# Fitting a nanobody to a short-chain dehydrogenase/reductase

The site on this Terrabacteria short-chain dehydrogenase/reductase posed a mixed chemical problem. Small hydrophobic side chains lay among arginines and glutamates, beside a strand with exposed backbone. A binder had to cover the nonpolar surface while leaving the polar groups with partners or access to water.

Target sequence: MTKTILITGTSSGLGKGTARLFAHEGWNVVATMRRPEEERDLVQLPNVLVTRLDVQDRVSIVSAIEAAIARFERIDAVFKVVRRQ

Starting nanobody: QVQLVESGGGLVQAGGSLRLSCAASESLRRFQAMGWFRQAPGPEREFVATINIYDDYTYYRNSVKGRFTISRDNAKNTVYLQMNNMKPEDTAVYYCAAGPNAYIDEASGYAYWGQGTQVTVSS

The two are predicted to dock like this:
């Protein structure tokens, strides 16, 4: 059964690198970021859902979780990258 | 075997409105994104709007923000483009596109395409 990880802050080098690593290791990845329309690399990976999450916008947090469940049916882990910007 | 069929194109006066529909032959959940592109008489197909099927986040070309709205109806396997306050520069063939990944504003990121529908805005 394929596990799913939700990762915040994936527009940065650390978060993006973590998302790629988990996707390569066979996980489903929910890669979240404030401005998903600017993402060009992760969107090309088949088991990666790129979705908007702004920690200051509670609706976006709920929407990201709902999208993750709708796409992959489960969330097994959450990895929070907080180096901001 | 995925088929996308656009409808709703036509002639409209400047300032008018038109609603395009794109019916997919399969569930929209097969795709992560659907979007609209357009090609004017001239060289290049340009991005108009996209919607992420799973979170409903929308993204628009700057020149259409506030005038165009993309939406979806999963029960009908259909995506819409509501075009308001239309301008002569909106004249183009409009193409529906669907892809495996969301938020792509380049045509190369979309795997499935409709045949296009002509929209003409007269002044």
């Amino acid at each position: 059964m394929t596990k799913t990880i939700l990762i915040t802050g994936t527009s940065s080098g650390l978060g993006k690198g973590t998302a790629r690593l988990f996707a390569h290791e066979g996980w489903n990845v929910v890669a979240t970021m404030r401005r998903p329309e600017e993402e060009r690399d992760l969107v090309q990976l088949p088991n990666v859902l790129v979705t908007r999450l702004d920690v200051q916008d509670r609706v976006s947090i709920v929407s990201a979780i709902e999208a993750a469940i709708a796409r992959f049916e489960r969330i097994d882990a959450v990895f929070k990258v907080v180096r901001r910007q | 075997q995925v088929q996308l069929v656009e409808s709703g194109g036509g002639l409209v006066q400047a300032g008018g409105s038109l609603r395009l529909s794109c019916a997919a032959s399969e569930s929209l959940r097969r795709f992560q994104a659907m979007g609209w592109f357009r090609q004017a008489p001239g060289p290049e197909r340009e991005f108009v709007a996209t919607i992420n099927i799973y979170d409903d986040y929308t993204y628009y070309r700057n020149s259409v923000k506030g005038r165009f709205t993309i939406s979806r109806d999963n029960a009908k396997n259909t995506v819409y483009l509501q075009m308001n306050n239309m301008k002569p520069e909106d004249t183009a063939v409009y193409y529906c596109a669907a892809g495996p990944n969301a938020y792509i504003d380049e045509a190369s990121g979309y795997a499935y395409w409709g045949q296009g529908t002509q929209v003409t805005v007269s002044s």

The structures and binding effects described here were a model's predictions, plausible but never measured. Numbering runs sequentially along each chain, without an antibody scheme.

Initially, the nanobody's Q32 (CDR1) and N52 (CDR2) hydrogen-bonded to the target's strand backbone, while the rest of CDR2 spanned the strand and its flanking helices. CDR3 reached target P36, E37, R40 and V43. Each candidate carried mutations in the nanobody and was compared with the current lead, at first the starting design.

## D55W + Y57L + D105G

Predicted affinity decreased with D55W + Y57L + D105G. In CDR2, D55 had hydrogen-bonded to target T51, and Y57 had lain against target P36 and R52 while hydrogen-bonding to E37. D105 in CDR3 had formed a salt bridge with target R40. All three polar groups disappeared together, and the model could no longer place the binder reliably, so no single mutation could be blamed.

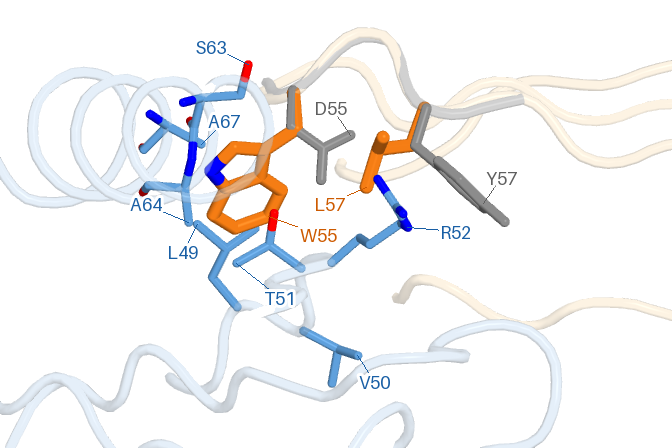
D55W and Y57L overlaid on the earlier pose near target T51 and R52, with old side chains gray, new ones orange and target residues blue. In every panel, a dashed line is a polar contact in that particular model; the text counts only contacts that most of the models share.

## D55A

D55A alone was disfavored by the calculation. Alanine lacked the carboxylate that had bonded to target T51, and the binding mode became uncertain. That polar contact may have helped position CDR2.

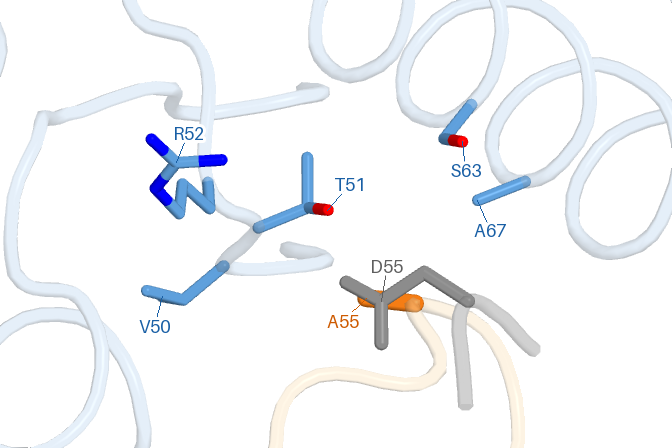
D55A beside target T51, R52 and S63.

## Y54I

Y54I was expected to reduce affinity. The CDR2 tyrosine had covered target L49 on the strand and A67, A70 and R71 on a helix. With isoleucine, no dependable pose emerged, perhaps because a short, branched side chain could not span that patch as a flat ring did.

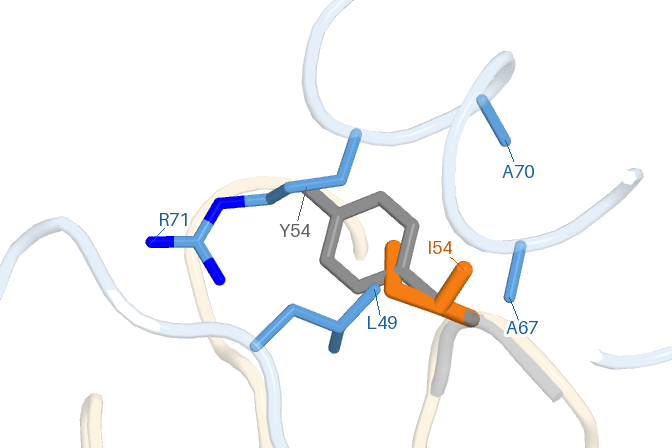
Y54I overlaid on the earlier pose, with target L49, A67, A70 and R71.

## Q32F + Y54L + D55L

By the model, Q32F + Y54L + D55L was less likely to bind. Q32 had touched target L49 and hydrogen-bonded to the backbone of V48, a bond phenylalanine's side chain could not make. The ring at 54 and the carboxylate at 55 went too. This greasier surface had no well-defined placement, and the individual effects could not be separated.

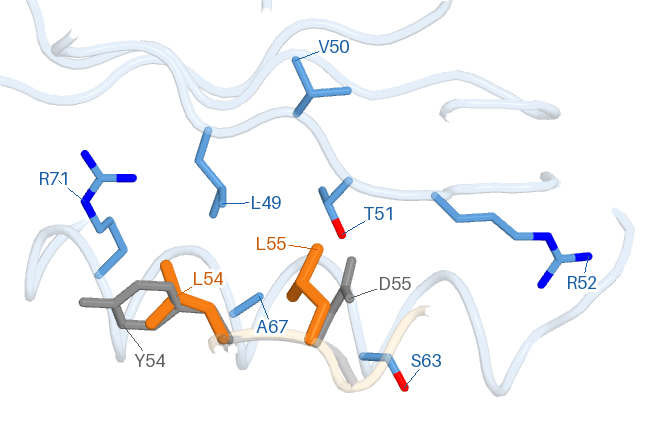
D55L and Y54L overlaid on the earlier pose near target L49, T51, A67 and R71.

## G109L

Predicted affinity increased with G109L. Glycine at this CDR3 position had made no consistent contact, whereas leucine rested against target Q44. It probably added buried surface along the glutamine's methylene groups without sacrificing an existing interaction. This candidate became the current lead.

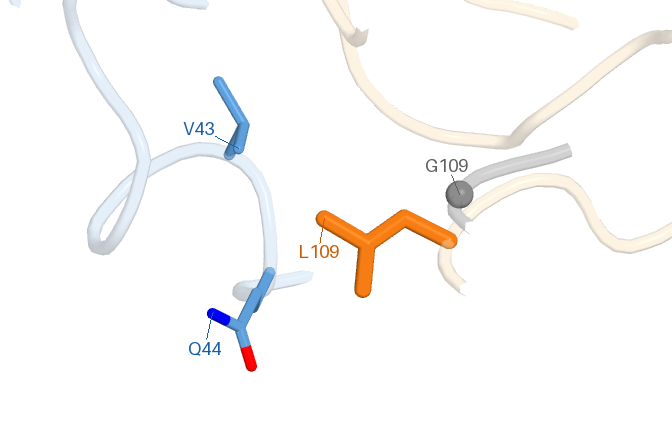
G109L beside target V43 and Q44.

## Y57N + N101D + Y103F

The calculation strongly disfavored Y57N + N101D + Y103F. In CDR3, N101 had hydrogen-bonded to the backbone of target V43 and touched V43 and Q44, while Y103 had contacted target P36, E37 and V50. Aspartate lacked asparagine's side-chain donor, phenylalanine lacked the hydroxyl, and asparagine at 57 gave up the ring over target P36 and R52. Any of these might have left the pose unresolved.

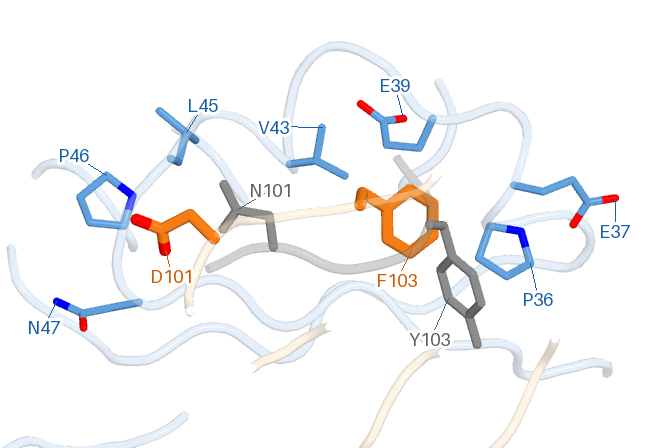
Y103F and N101D near target P36, E37 and V43.

## D55F

D55F caused a large decrease in predicted affinity. The phenyl ring could not replace aspartate's hydrogen bond to target T51, and the model settled on no trustworthy complex. Since alanine had also fared poorly, the missing polar group was a likelier explanation than bulk alone.

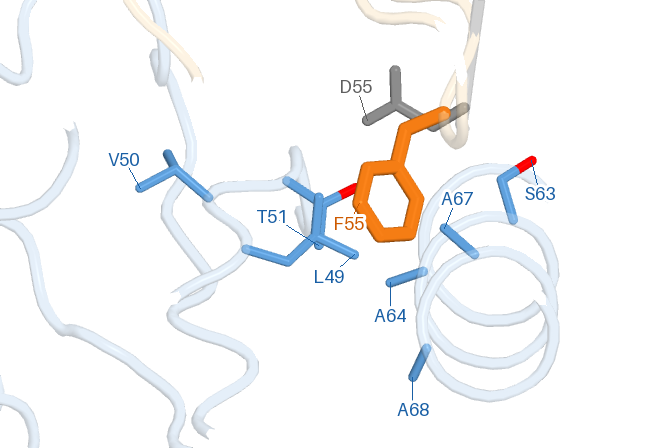
D55F overlaid on the earlier pose near target T51, S63 and A67.

## Y54L

With Y54L, the nanobody was much less likely to bind, by the model. Tyrosine's contacts with target L49, A67, A70 and R71 gave way to an uncertain placement. Leucine thus followed isoleucine, suggesting that hydrophobicity alone did not satisfy this patch.

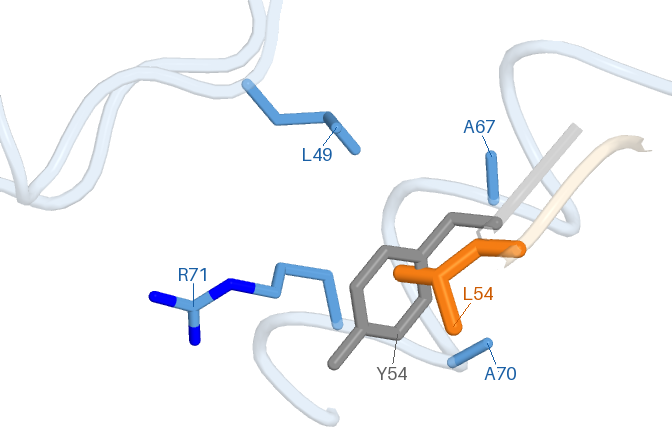
Y54L overlaid on the earlier pose, facing target L49, A67, A70 and R71.

## Y54R + D55F + Y57M

Y54R + D55F + Y57M was expected to reduce affinity sharply. It removed the rings at 54 and 57, together with the side chains that had hydrogen-bonded to target T51 and E37. Arginine might also have been repelled by target R71, but there was no reliable structure to check. D55F had already been strongly disfavored alone, so little could be learned about its companions.

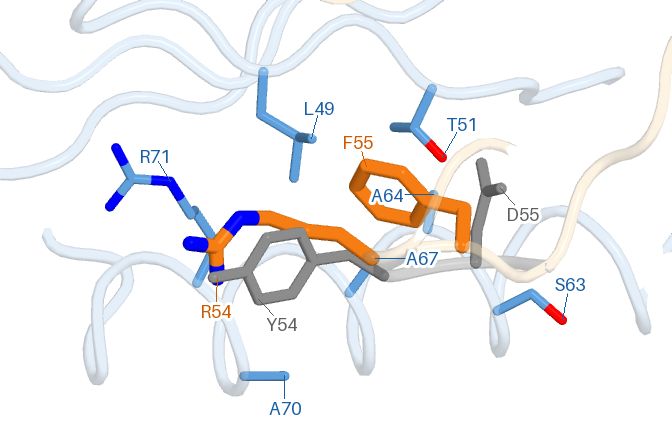
Y54R and D55F overlaid on the earlier pose near target T51, A67 and R71.

## Q32H + Y54F + P100R

The calculation favored Q32H + Y54F + P100R, and the contacts shifted. H32 still touched target L49, but its hydrogen bond moved from the V48 backbone to T51, which it also leaned against. F54 left target L49 and R71 to lie along S63, E66, A67 and A70, bonding to S63 through its backbone. In CDR3, where proline had made no lasting contact, R100 met target R71. Arginines can stack despite their like charges, though this pairing was not clearly helpful.

Elsewhere, binder R29 gained a salt bridge with target E66, and D55 traded its bond to target T51 for contact with S63. Binder N52 and Y103 lost their contacts with target V50. No one mutation could take the credit, and all three entered the current lead.

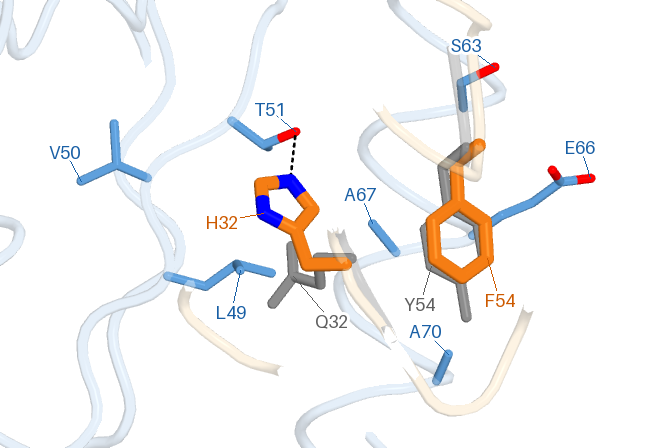
Y54F and Q32H near target L49, T51, S63 and A67, with the old binder overlaid on the new pose.

## Y59H

Predicted affinity was essentially unchanged by Y59H. Both rings rested against target E37, suggesting that this CDR2 contact tolerated a smaller, more polar ring. The current lead kept its tyrosine.

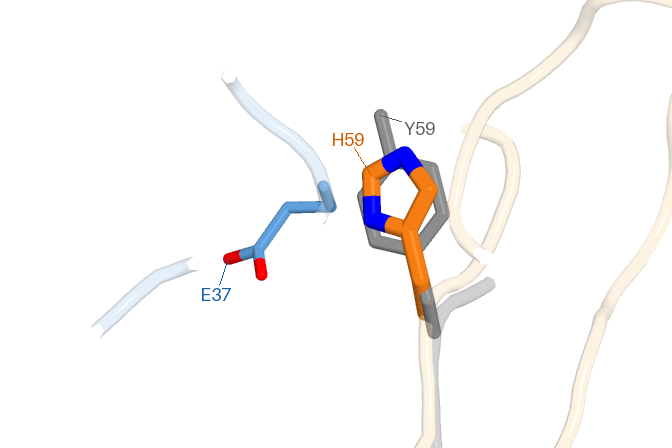
Y59H beside target E37.

## D55G

D55G made binding far less likely, by the model. In the current lead, D55 formed a salt bridge with target R52 and touched S63. Glycine offered neither charge nor side chain, and the pose became unreliable. Aspartate appeared to matter even after its partners had changed.

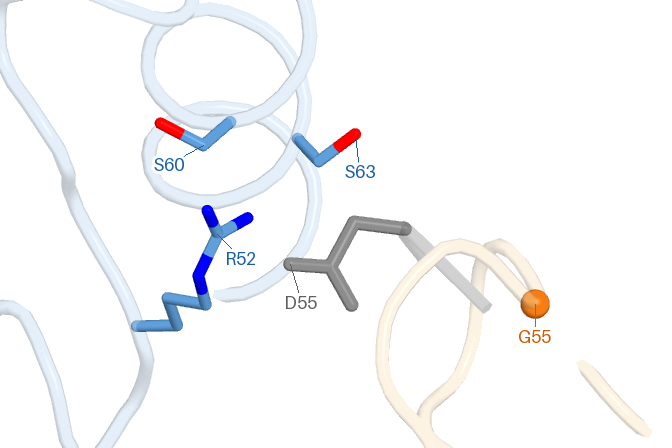
D55G overlaid on the earlier pose near target R52, S60 and S63.

## F54I

Predicted affinity fell steeply with F54I. Phenylalanine had lain along target S63, E66, A67 and A70, but the isoleucine variant could not be placed with any certainty. Isoleucine retained the backbone atoms that had bonded to S63, so the loss of the ring was the more plausible cause.

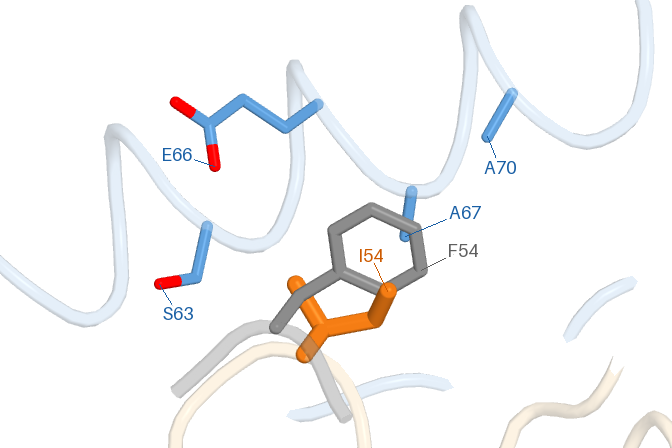
F54I facing target S63, E66, A67 and A70.

## Y103L

Y103L was expected to enhance affinity. Tyrosine had contacted target E39, R40 and V43 and hydrogen-bonded to R40, whereas leucine kept only the packing against R40 and V43. Meanwhile, binder R100 gained a backbone hydrogen bond to target R71, and binder N101 gained contacts with target V43 and L49. The smaller side chain may have let CDR3 settle more closely, outweighing the lost bond. L103 was carried forward.

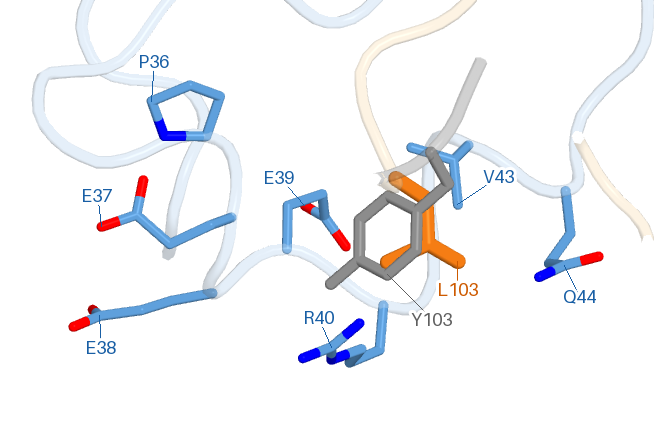
Y103L near target E39, R40 and V43.

## A102G + I104T

A102G + I104T brought a large increase in predicted affinity. In CDR3, A102 had rested on target V50 and I104 on target E37. Their replacements made only glancing contacts, G102 with target V43, L49 and V50, and T104 with target R40.

The gains appeared in their neighbors. Binder N101 exchanged its packing on target V43 and its bond to the V48 backbone for a hydrogen bond to the V43 backbone and a backbone-to-backbone bond with V50. L103 reached target E37, while F54 lost its packing against target S63. A slimmer, more flexible loop perhaps approached the strand more easily, although neither mutation was tried alone. Both joined the current lead.

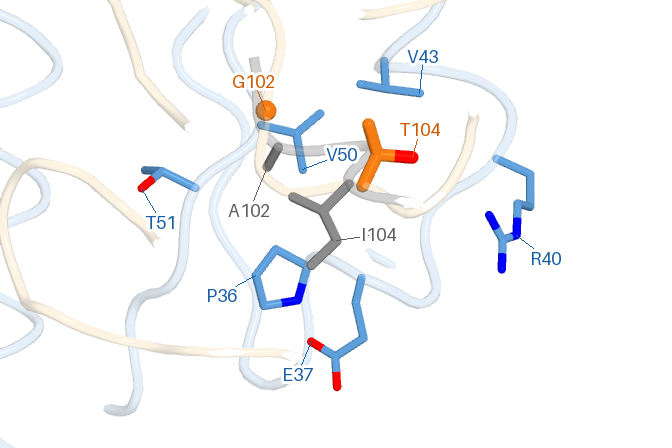
A102G and I104T near target E37, R40, V43 and V50.

## F54Y + Y59W + N101H

F54Y + Y59W + N101H was disfavored by the calculation. Y54 kept phenylalanine's contacts and added packing against target S63, W59 still touched target E37, and H101 preserved both bonds to the target backbone. However, binder L103 lost target E37, and L109 lost target Q44. The larger residues may have nudged CDR3 away, but the contacts did not reveal which was responsible. The current lead was retained.

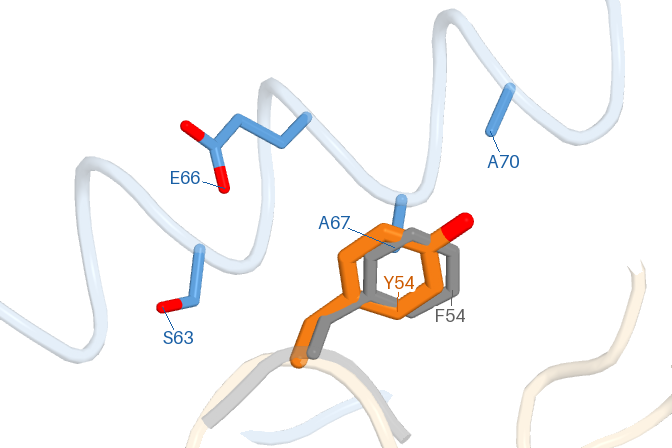
F54Y against target S63, E66, A67 and A70.

## The resulting design

The best design carried Q32H + Y54F + P100R + A102G + Y103L + I104T + G109L. Its interface was modelled with confidence, and its predicted affinity was far above that of the start.

Final nanobody: QVQLVESGGGLVQAGGSLRLSCAASESLRRFHAMGWFRQAPGPEREFVATINIFDDYTYYRNSVKGRFTISRDNAKNTVYLQMNNMKPEDTAVYYCAAGRNGLTDEASLYAYWGQGTQVTVSS

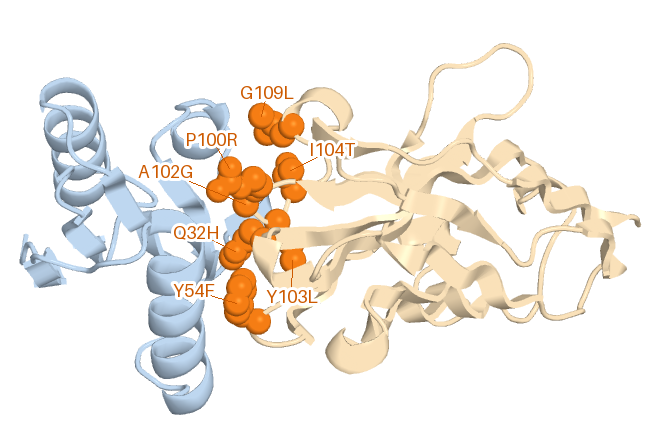
The whole final complex, with the target pale blue, the binder pale orange and side chains that differ from the start as orange spheres.

## What this target wanted

In CDR2, the predictions favored an aromatic ring at 54 over target A67 and A70, and aspartate at 55 near target S63. Y57 covered target P36 and R52 and bonded to E37, though it was never mutated alone. Position 59 accepted tyrosine or histidine. In CDR1, H32 supplied both packing and a hydrogen bond at target T51.

In CDR3, the calculation favored small residues at 102 and 104 as a pair, with N101 bonding to the target backbone at V43 and V50. It also favored leucines at 103, against target E37, and 109, against target V43 and Q44. Binder D105 and E106 paired their negative charges with target R40, while R100 reached target R71.

The clearest changes to avoid, by the model, were aliphatic residues at 54 and the removal of the carboxylate at 55. Sweeping hydrophobic replacement of polar contacts was also disfavored.